Biochemist: The target is a Bacillota protein annotated as containing a 4Fe-4S Mo/W bis-MGD-type domain, and our sequence may be just one domain of it. The site combines a helical face with strands and loops.

The target sequence is: MTCIVCPNGCRLTVTGTGENIQVEGALCKKGIDFAVNELTRPMRSLTSTVRTVFPDMPRLPVKTRGEIPKGNMLDAMKIIRRALVTERLKTGDVVIKDVFGTDIVATATM

The starting design, a 66-residue minibinder, is: MFEEFYRELKRLAKMIEEKGPEFAEEMYRNMMELAEEMEEQGYSEEEAEDFFEDEMEFMEEELENR

Predicted starting complex, target first:
């Protein structure tokens, strides 16, 4: 796997299971922490759209402000699909609060 | 099993690489990963197509307007 913690982009080799996970190729401890997290609780950002009541912009592009667990992405999409924007929003405004540990924010101004 | 859906996504990905905005690349990657998960969970291809229909339409409109 490739570490994304710093610009080096270290190529990491992970061996072991459970409590005895070993990481090779990391230049720093943050790369080791990244590899362990990816094996145990991978996190992802999500980019999608939300329906609006406005005919000139029937869908508003949105994204997660932070990241969510990979295993929650499908459920997060289901929540986003049920939402409806009824007022004009700006880039960065919160569209849906607290979806698996992050807010969903607008990525365009309407 | 989702062979036609993946084919359509790959067609869209070529357009995104040539002229697409960054959010379209991110949406493409999200849809590929989510579709793989839906396939593993036993969803039909039609269910996946319906699930992402709005996002696919949004991306196509954005690419056509550029």
């Amino acid at each position: 796997m490739t570490c994304i913690v710093c610009p080096n982009g270290c190529r990491l080799t992970v061996t072991g299971t459970g409590e005895n996970i070993q990481v090779e190729g990391a230049l720093c401890k943050k790369g080791i922490d990244f590899a362990v997290n990816e094996l145990t609780r991978p996190m992802r950002s999500l980019t999608s759209t939300v329906r609006t009541v406005f005919p000139d912009m029937p869908r508003l592009p949105v994204k997660t402000r932070g990241e969510i667990p990979k295993g929650n992405m499908l459920d997060a999409m289901k929540i986003i699909r049920r939402a409806l924007v009824t007022e004009r929003l700006k880039t960065g405004d919160v569209v849906i609060k607290d979806v698996f540990g992050t807010d969903i924010v607008a990525t365009a101004t309407m | 099993m989702f062979e036609e859906f993946y084919r359509e996504l790959k067609r869209l990905a070529k357009m995104i690489e040539e002229k697409g905005p960054e959010f379209a690349e991110e949406m493409y990657r999200n849809m590929m990963e989510l579709a793989e998960e839906m396939e593993e969970q036993g969803y039909s291809e039609e269910e996946a197509e319906d699930f992402f229909e709005d996002e696919m339409e949004f991306m196509e409109e954005e690419l056509e307007n550029r």

How do they meet?

Structural biologist: The binder's second and third helices cover the site. Its Leu34 and Phe51 lie against the target helix bearing Met73, Leu74 and Met77, while its Asn30 and Glu55 hydrogen-bond to the target's Ser45 to Thr49 stretch. All structures and binding effects here, however plausible, are computed rather than measured.

Biochemist: True or false: the N30L/L34H/M38F/E55Q variant binds less tightly than the starting design.

Structural biologist: True, it is predicted to bind far less tightly. No reliable pose emerges, so the cause is uncertain. Leucine cannot make Asn30's side-chain hydrogen bonds to the backbone of target Ser45 and Thr47, and histidine brings polarity to a greasy patch.

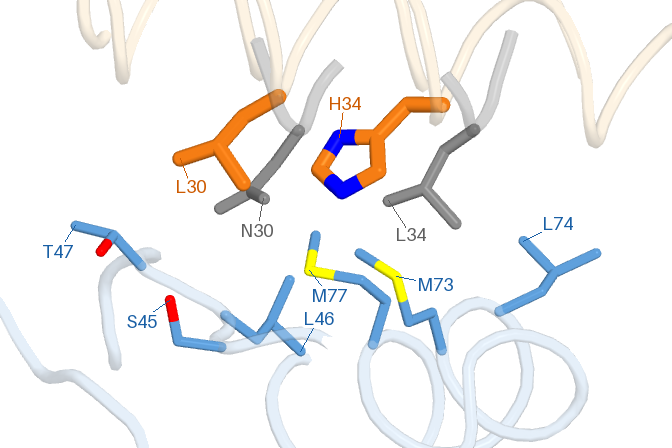
L34H and N30L, laid onto the earlier pose near target Thr47, Met73 and Met77, with old side chains gray, new ones orange and target residues blue. Only one of the repeated predictions is pictured each time, with dashes for its possible hydrogen bonds; a bond that most other predictions lack is treated as absent in the text.

Biochemist: Would the binder bind better or worse after E33A/E37R/D50L/E55M?

Structural biologist: Far worse, the prediction says, again without a dependable pose. Alanine cannot form Glu33's salt bridges to target Arg44 and Lys70, and methionine is a poor substitute for Glu55's hydrogen bonds to Ser48 and Thr49. Either loss could matter.

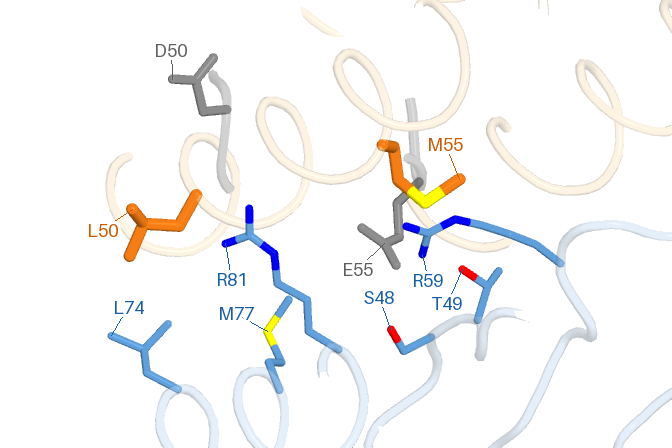
E55M and D50L near target Ser48, Thr49 and Arg81.

Biochemist: Rate A13K/E55Q as a modification to binding.

Structural biologist: Beneficial, by prediction, and it becomes the running best. Gln55, in the third helix, keeps the hydrogen bonds to target Ser48 and Thr49, whose hydroxyls need no charged partner. Lys13, in the first helix, makes no lasting contact, while binder Glu61 gains a salt bridge to target Arg59. Neither change can be credited alone.

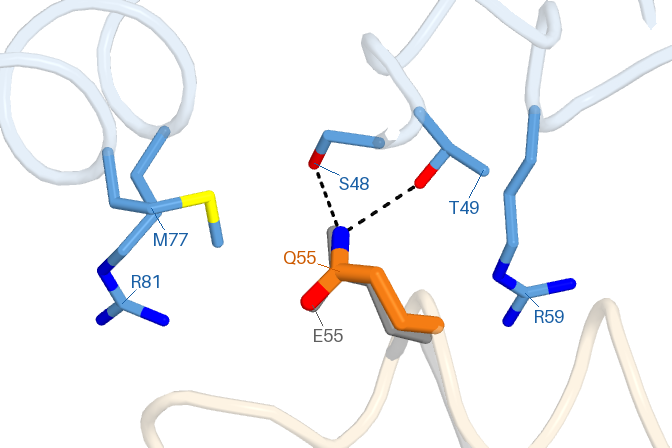
E55Q near target Ser48, Thr49 and Met77.

Biochemist: Which better describes the E3D/A24L/N30S/E37I variant: a stronger binder than the running best, or a weaker one?

Structural biologist: A stronger one in the model, so these changes carry forward too. In the second helix, the smaller Ser30 keeps a hydrogen bond to the target's Thr47 backbone but gives up Asn30's other contacts. Ile37 packs against target Lys70, Met73 and Leu74, where glutamate reached only Leu74, so better hydrophobic cover may help. Asp3 and Leu24 make no persistent contact.

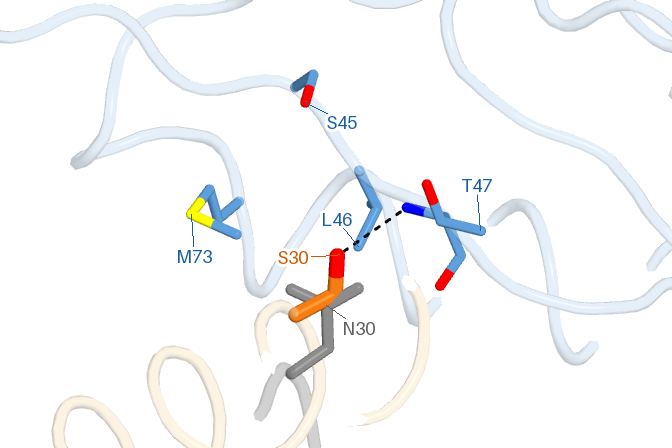
N30S beside target Ser45, Leu46, Thr47 and Met73.

Biochemist: How does S30H/E33K/F51I alter the way the binder recognises the target?

Structural biologist: Predicted recognition worsens sharply, and no convincing pose remains. Lys33 would put a positive charge where glutamate paired with target Arg44 and Lys70. Histidine may crowd Ser30's niche, and isoleucine lacks Phe51's broad ring.

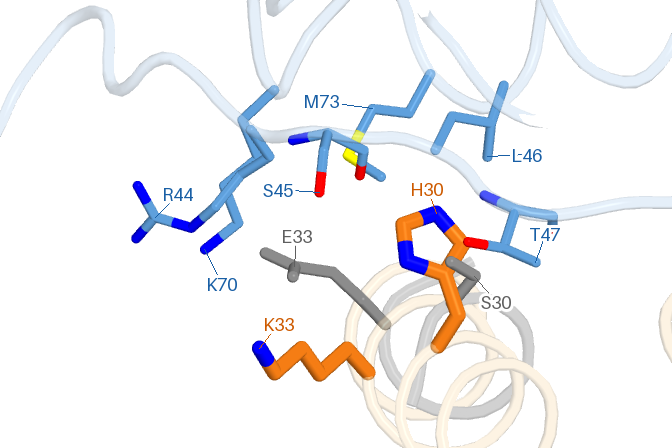
S30H and E33K near target Arg44, Thr47 and Lys70.

Biochemist: Could F23W/E33D/L34V/I37W cost the binder some of its grip?

Structural biologist: Yes, the modelled grip loosens. Trp23 keeps target Pro61 but loses Thr47 and Thr49. The shorter Asp33 bridges to Arg44 but no longer to Lys70, and Trp37 leaves Lys70 and Met73 for Gly71. Val34 retains leucine's partners, so the cost may lie with the other changes.

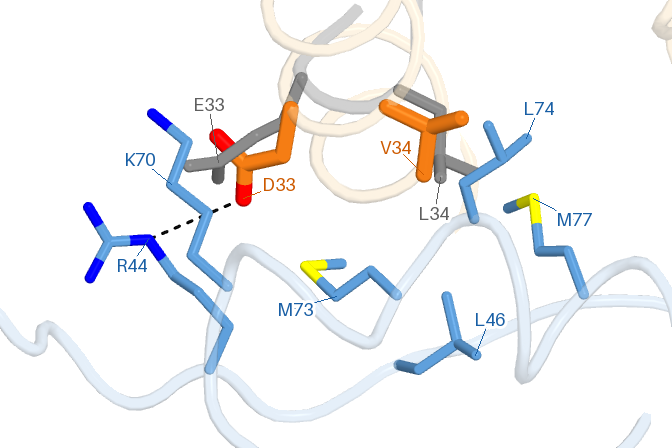
E33D and L34V near target Arg44, Lys70, Met73 and Met77.

Biochemist: True or false: F23I/F51Y binds less tightly than the running best.

Structural biologist: True, as computed. Ile23 trades target Thr49 and Pro61 for Thr107. Tyr51 keeps most of phenylalanine's packing and hydrogen-bonds to the target's Lys78 backbone, but binder Gln55 loses its bond to Thr49. An added hydrogen bond need not outweigh disturbances elsewhere.

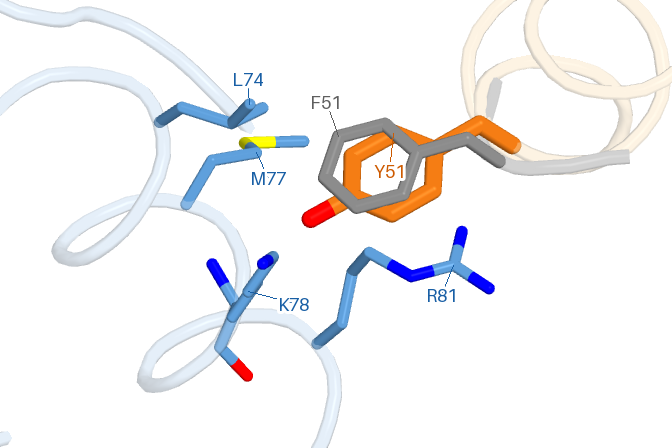
F51Y among target Leu74, Met77, Lys78 and Arg81.

Biochemist: Better or worse after L34I/E57D/E62V?

Structural biologist: Neither, predicted binding is similar, and the running best stands. Ile34 covers target Met73, Leu74 and Met77 as leucine did, suggesting that this patch accepts either shape. Positions 57 and 62 have no stable target contact before or after.

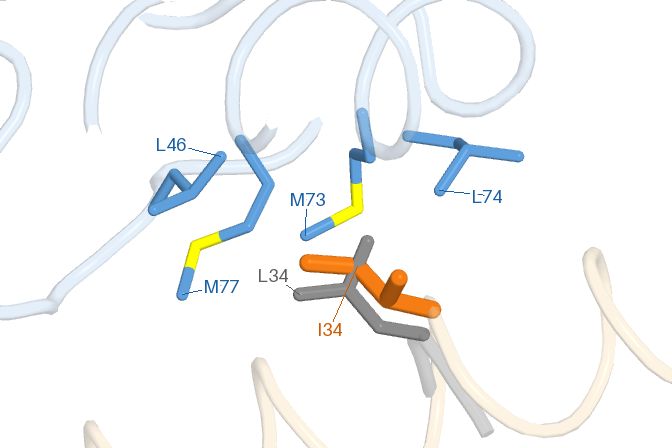
L34I facing target Met73, Leu74 and Met77.

Biochemist: How would you rate E57D/E61D?

Structural biologist: Most likely neutral for predicted binding, so it is not kept. Both third-helix side chains shorten but stay acidic, and in the running best neither holds the target steadily anyway.

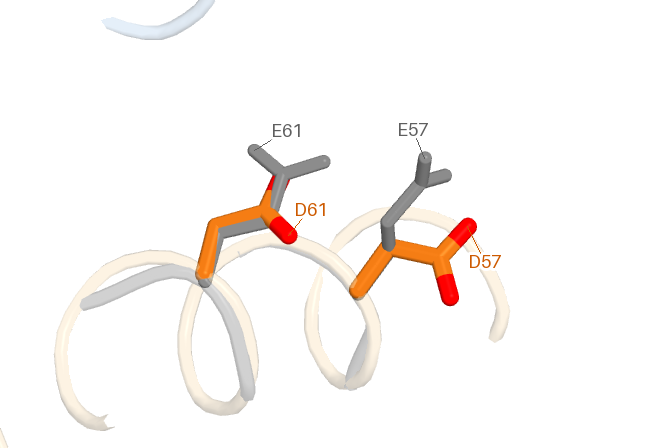
E57D and E61D, with no target residue close enough to draw.

Biochemist: Is Q55H/F58Y a stronger binder than the running best, or a weaker one?

Structural biologist: A weaker one, by prediction. His55 still bonds to target Ser48 but loses glutamine's bonds to the side chain and backbone of Thr49, perhaps because a rigid ring cannot imitate the flexible amide. Tyr58 keeps phenylalanine's packing on Thr49 and Arg59 and adds Pro61.

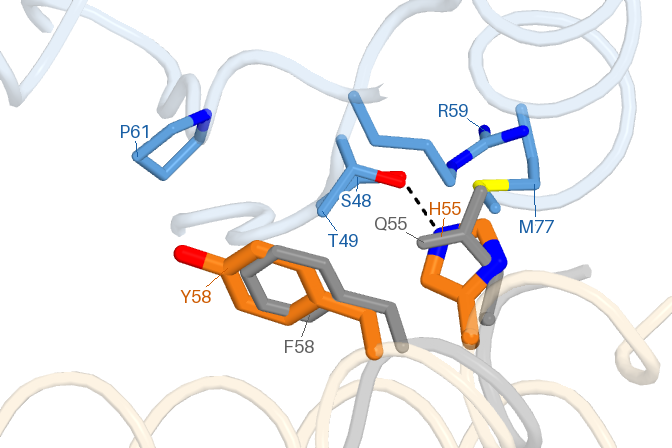
Q55H and F58Y near target Ser48, Thr49, Arg59 and Pro61.

Biochemist: What does L34Q/F51Y/D54W do to recognition?

Structural biologist: It worsens greatly in the model. Both Gln34 and Tyr51 lose target Leu74, and Tyr51 also stops packing on Lys78 and Arg81. Trp54 finds new contacts, including a hydrogen bond to Thr49, but forfeits aspartate's salt bridge to Arg59. The thinner hydrophobic cover is a plausible cause.

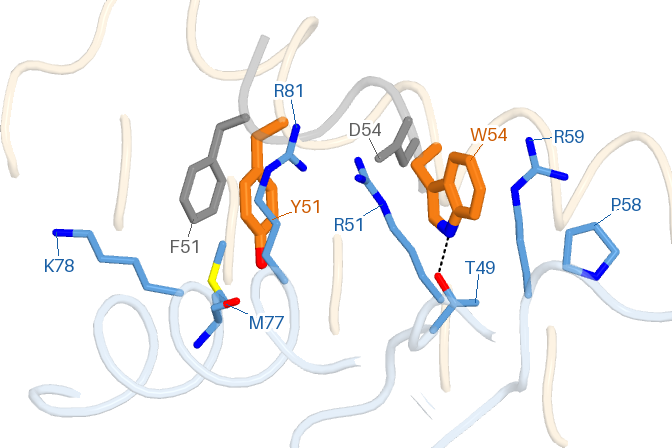
F51Y and D54W near target Thr49, Arg59, Met77 and Arg81.

Biochemist: Could E26I/I37P/F51L loosen the grip?

Structural biologist: Yes, a large loss is expected. Pro37 only grazes target Leu74, abandons Lys70 and Met73, and may distort the binder's second helix. Leu51 loses Leu74 and the backbone hydrogen bond to Arg81. Ile26 rests on Thr47 as glutamate did.

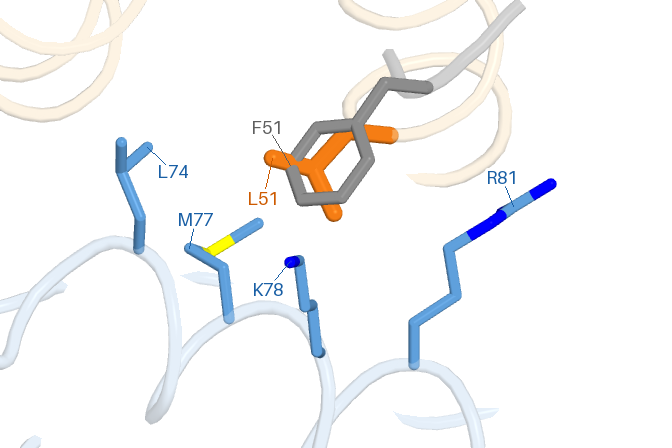
F51L near target Leu74, Met77, Lys78 and Arg81.

Biochemist: True or false: E25M/E57D/E60R binds less tightly than the running best.

Structural biologist: False; it is predicted to bind more tightly and becomes the running best. None of these residues touches the target consistently, before or after, so contacts do not explain the gain.

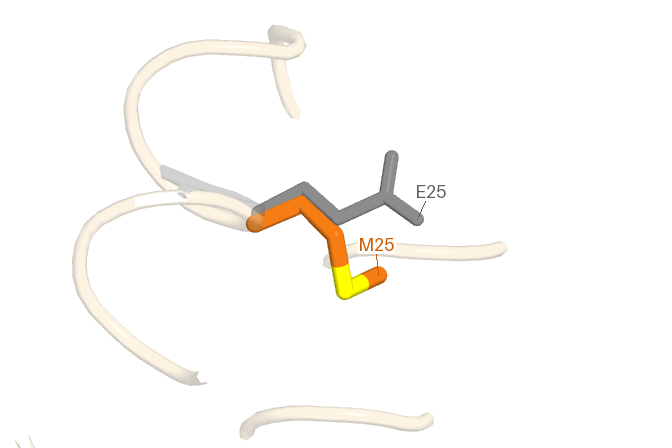
E25M, with no target residue near enough to draw.

Biochemist: Would binding be better or worse with E33D/M38R/F51D/Q55L?

Structural biologist: Much worse, as modelled. Asp51 gains a salt bridge to target Arg81 but surrenders the ring's packing on Leu74, Met77 and Lys78. Arg38 scarcely reaches Leu74, where methionine packed. Asp33 again misses Lys70, and Leu55 cannot hydrogen-bond to Ser48 or Thr49.

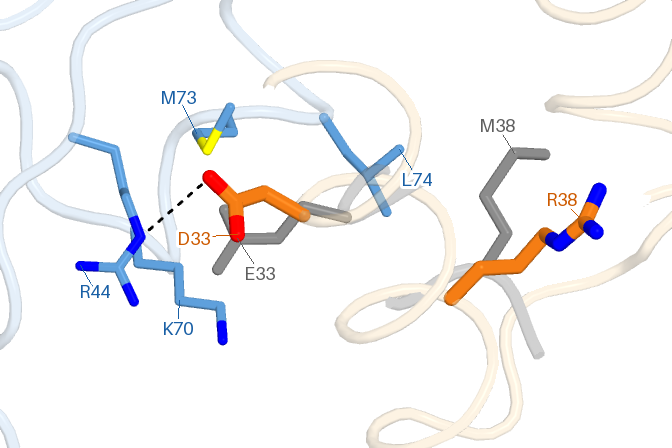
E33D and M38R near target Arg44, Lys70 and Leu74.

Biochemist: Rate E33Q/F51M/Q55L.

Structural biologist: Harmful to predicted binding. Neutral Gln33 replaces the salt bridges to target Arg44 and Lys70 with a hydrogen bond to Arg44. Met51 misses Leu74, and Leu55 merely leans on Ser48. Each gives something up, and their shares cannot be separated.

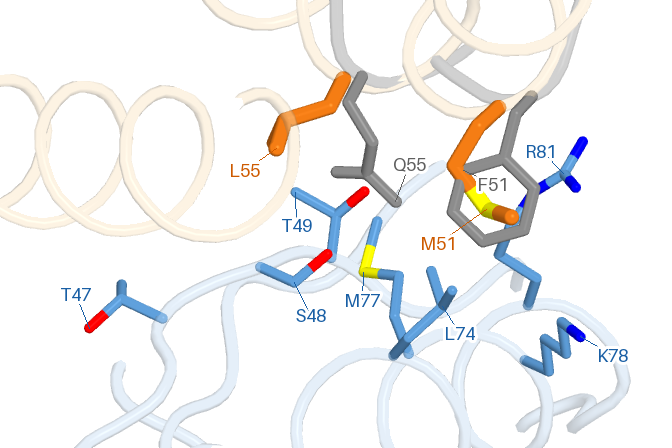
F51M and Q55L near target Ser48, Thr49, Met77 and Arg81.

Biochemist: Which describes F23Y/F51H: stronger than the running best, or weaker?

Structural biologist: Far weaker, the prediction says. Tyr23 only brushes target Thr47 and leaves Thr49 and Pro61. His51 keeps Met77 and Arg81 but loses Leu74 and Lys78. Both rings are more polar than phenylalanine, which may suit these surfaces poorly.

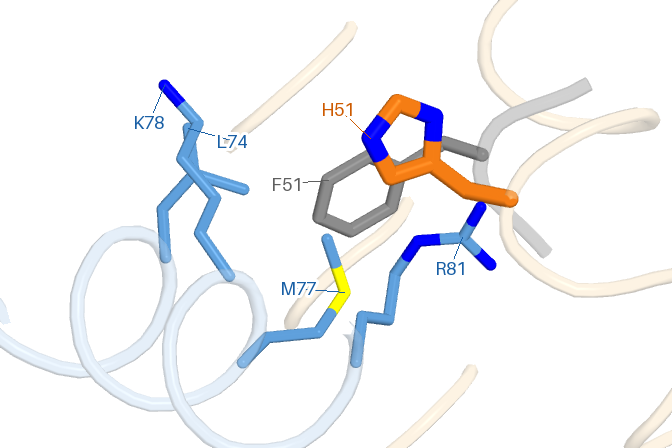
F51H near target Leu74, Met77, Lys78 and Arg81.

Biochemist: Which design is best overall?

Structural biologist: The one carrying E3D/A13K/A24L/E25M/N30S/E37I/E55Q/E57D/E60R. It is predicted to bind far better than the start, with a confidently modelled interface.

Its sequence is: MFDEFYRELKRLKKMIEEKGPEFLMEMYRSMMELAEIMEEQGYSEEEAEDFFEDQMDFMREELENR

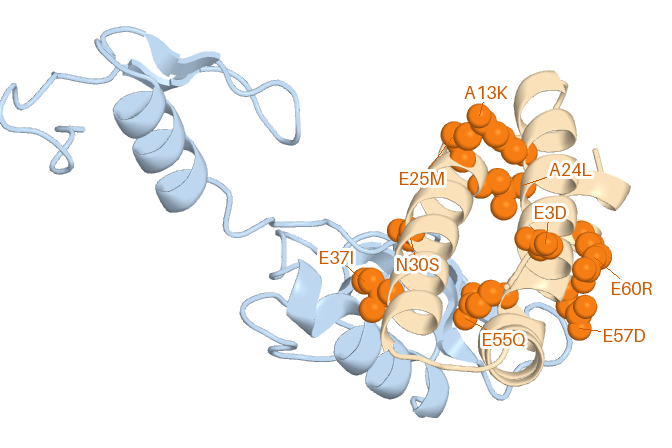
The final complex, with the target pale blue, the binder pale orange and side chains that differ from the start as orange spheres.

Biochemist: So what does this target want from a binder?

Structural biologist: The predictions favor hydrophobic cover over the target's Met73, Leu74 and Met77, supplied by binder Phe51, Ile37, Met38 and leucine or isoleucine at 34. On the strand side, they favor binder Phe23 and Phe58 around target Thr49, with a small Ser30 bonding to the Thr47 backbone and Gln55 bonding to Ser48 and Thr49. Acidic side chains meet the target's positive charges, with binder Glu33 reaching Arg44 and Lys70, and Asp54 reaching Arg59.

They disfavor replacing Phe23 or Phe51, shortening, neutralising or reversing Glu33, putting polar residues at 34, placing proline or tryptophan at 37, and losing the hydrogen bonds at 55. Since changes always come in groups, each preference is an inference from those combinations.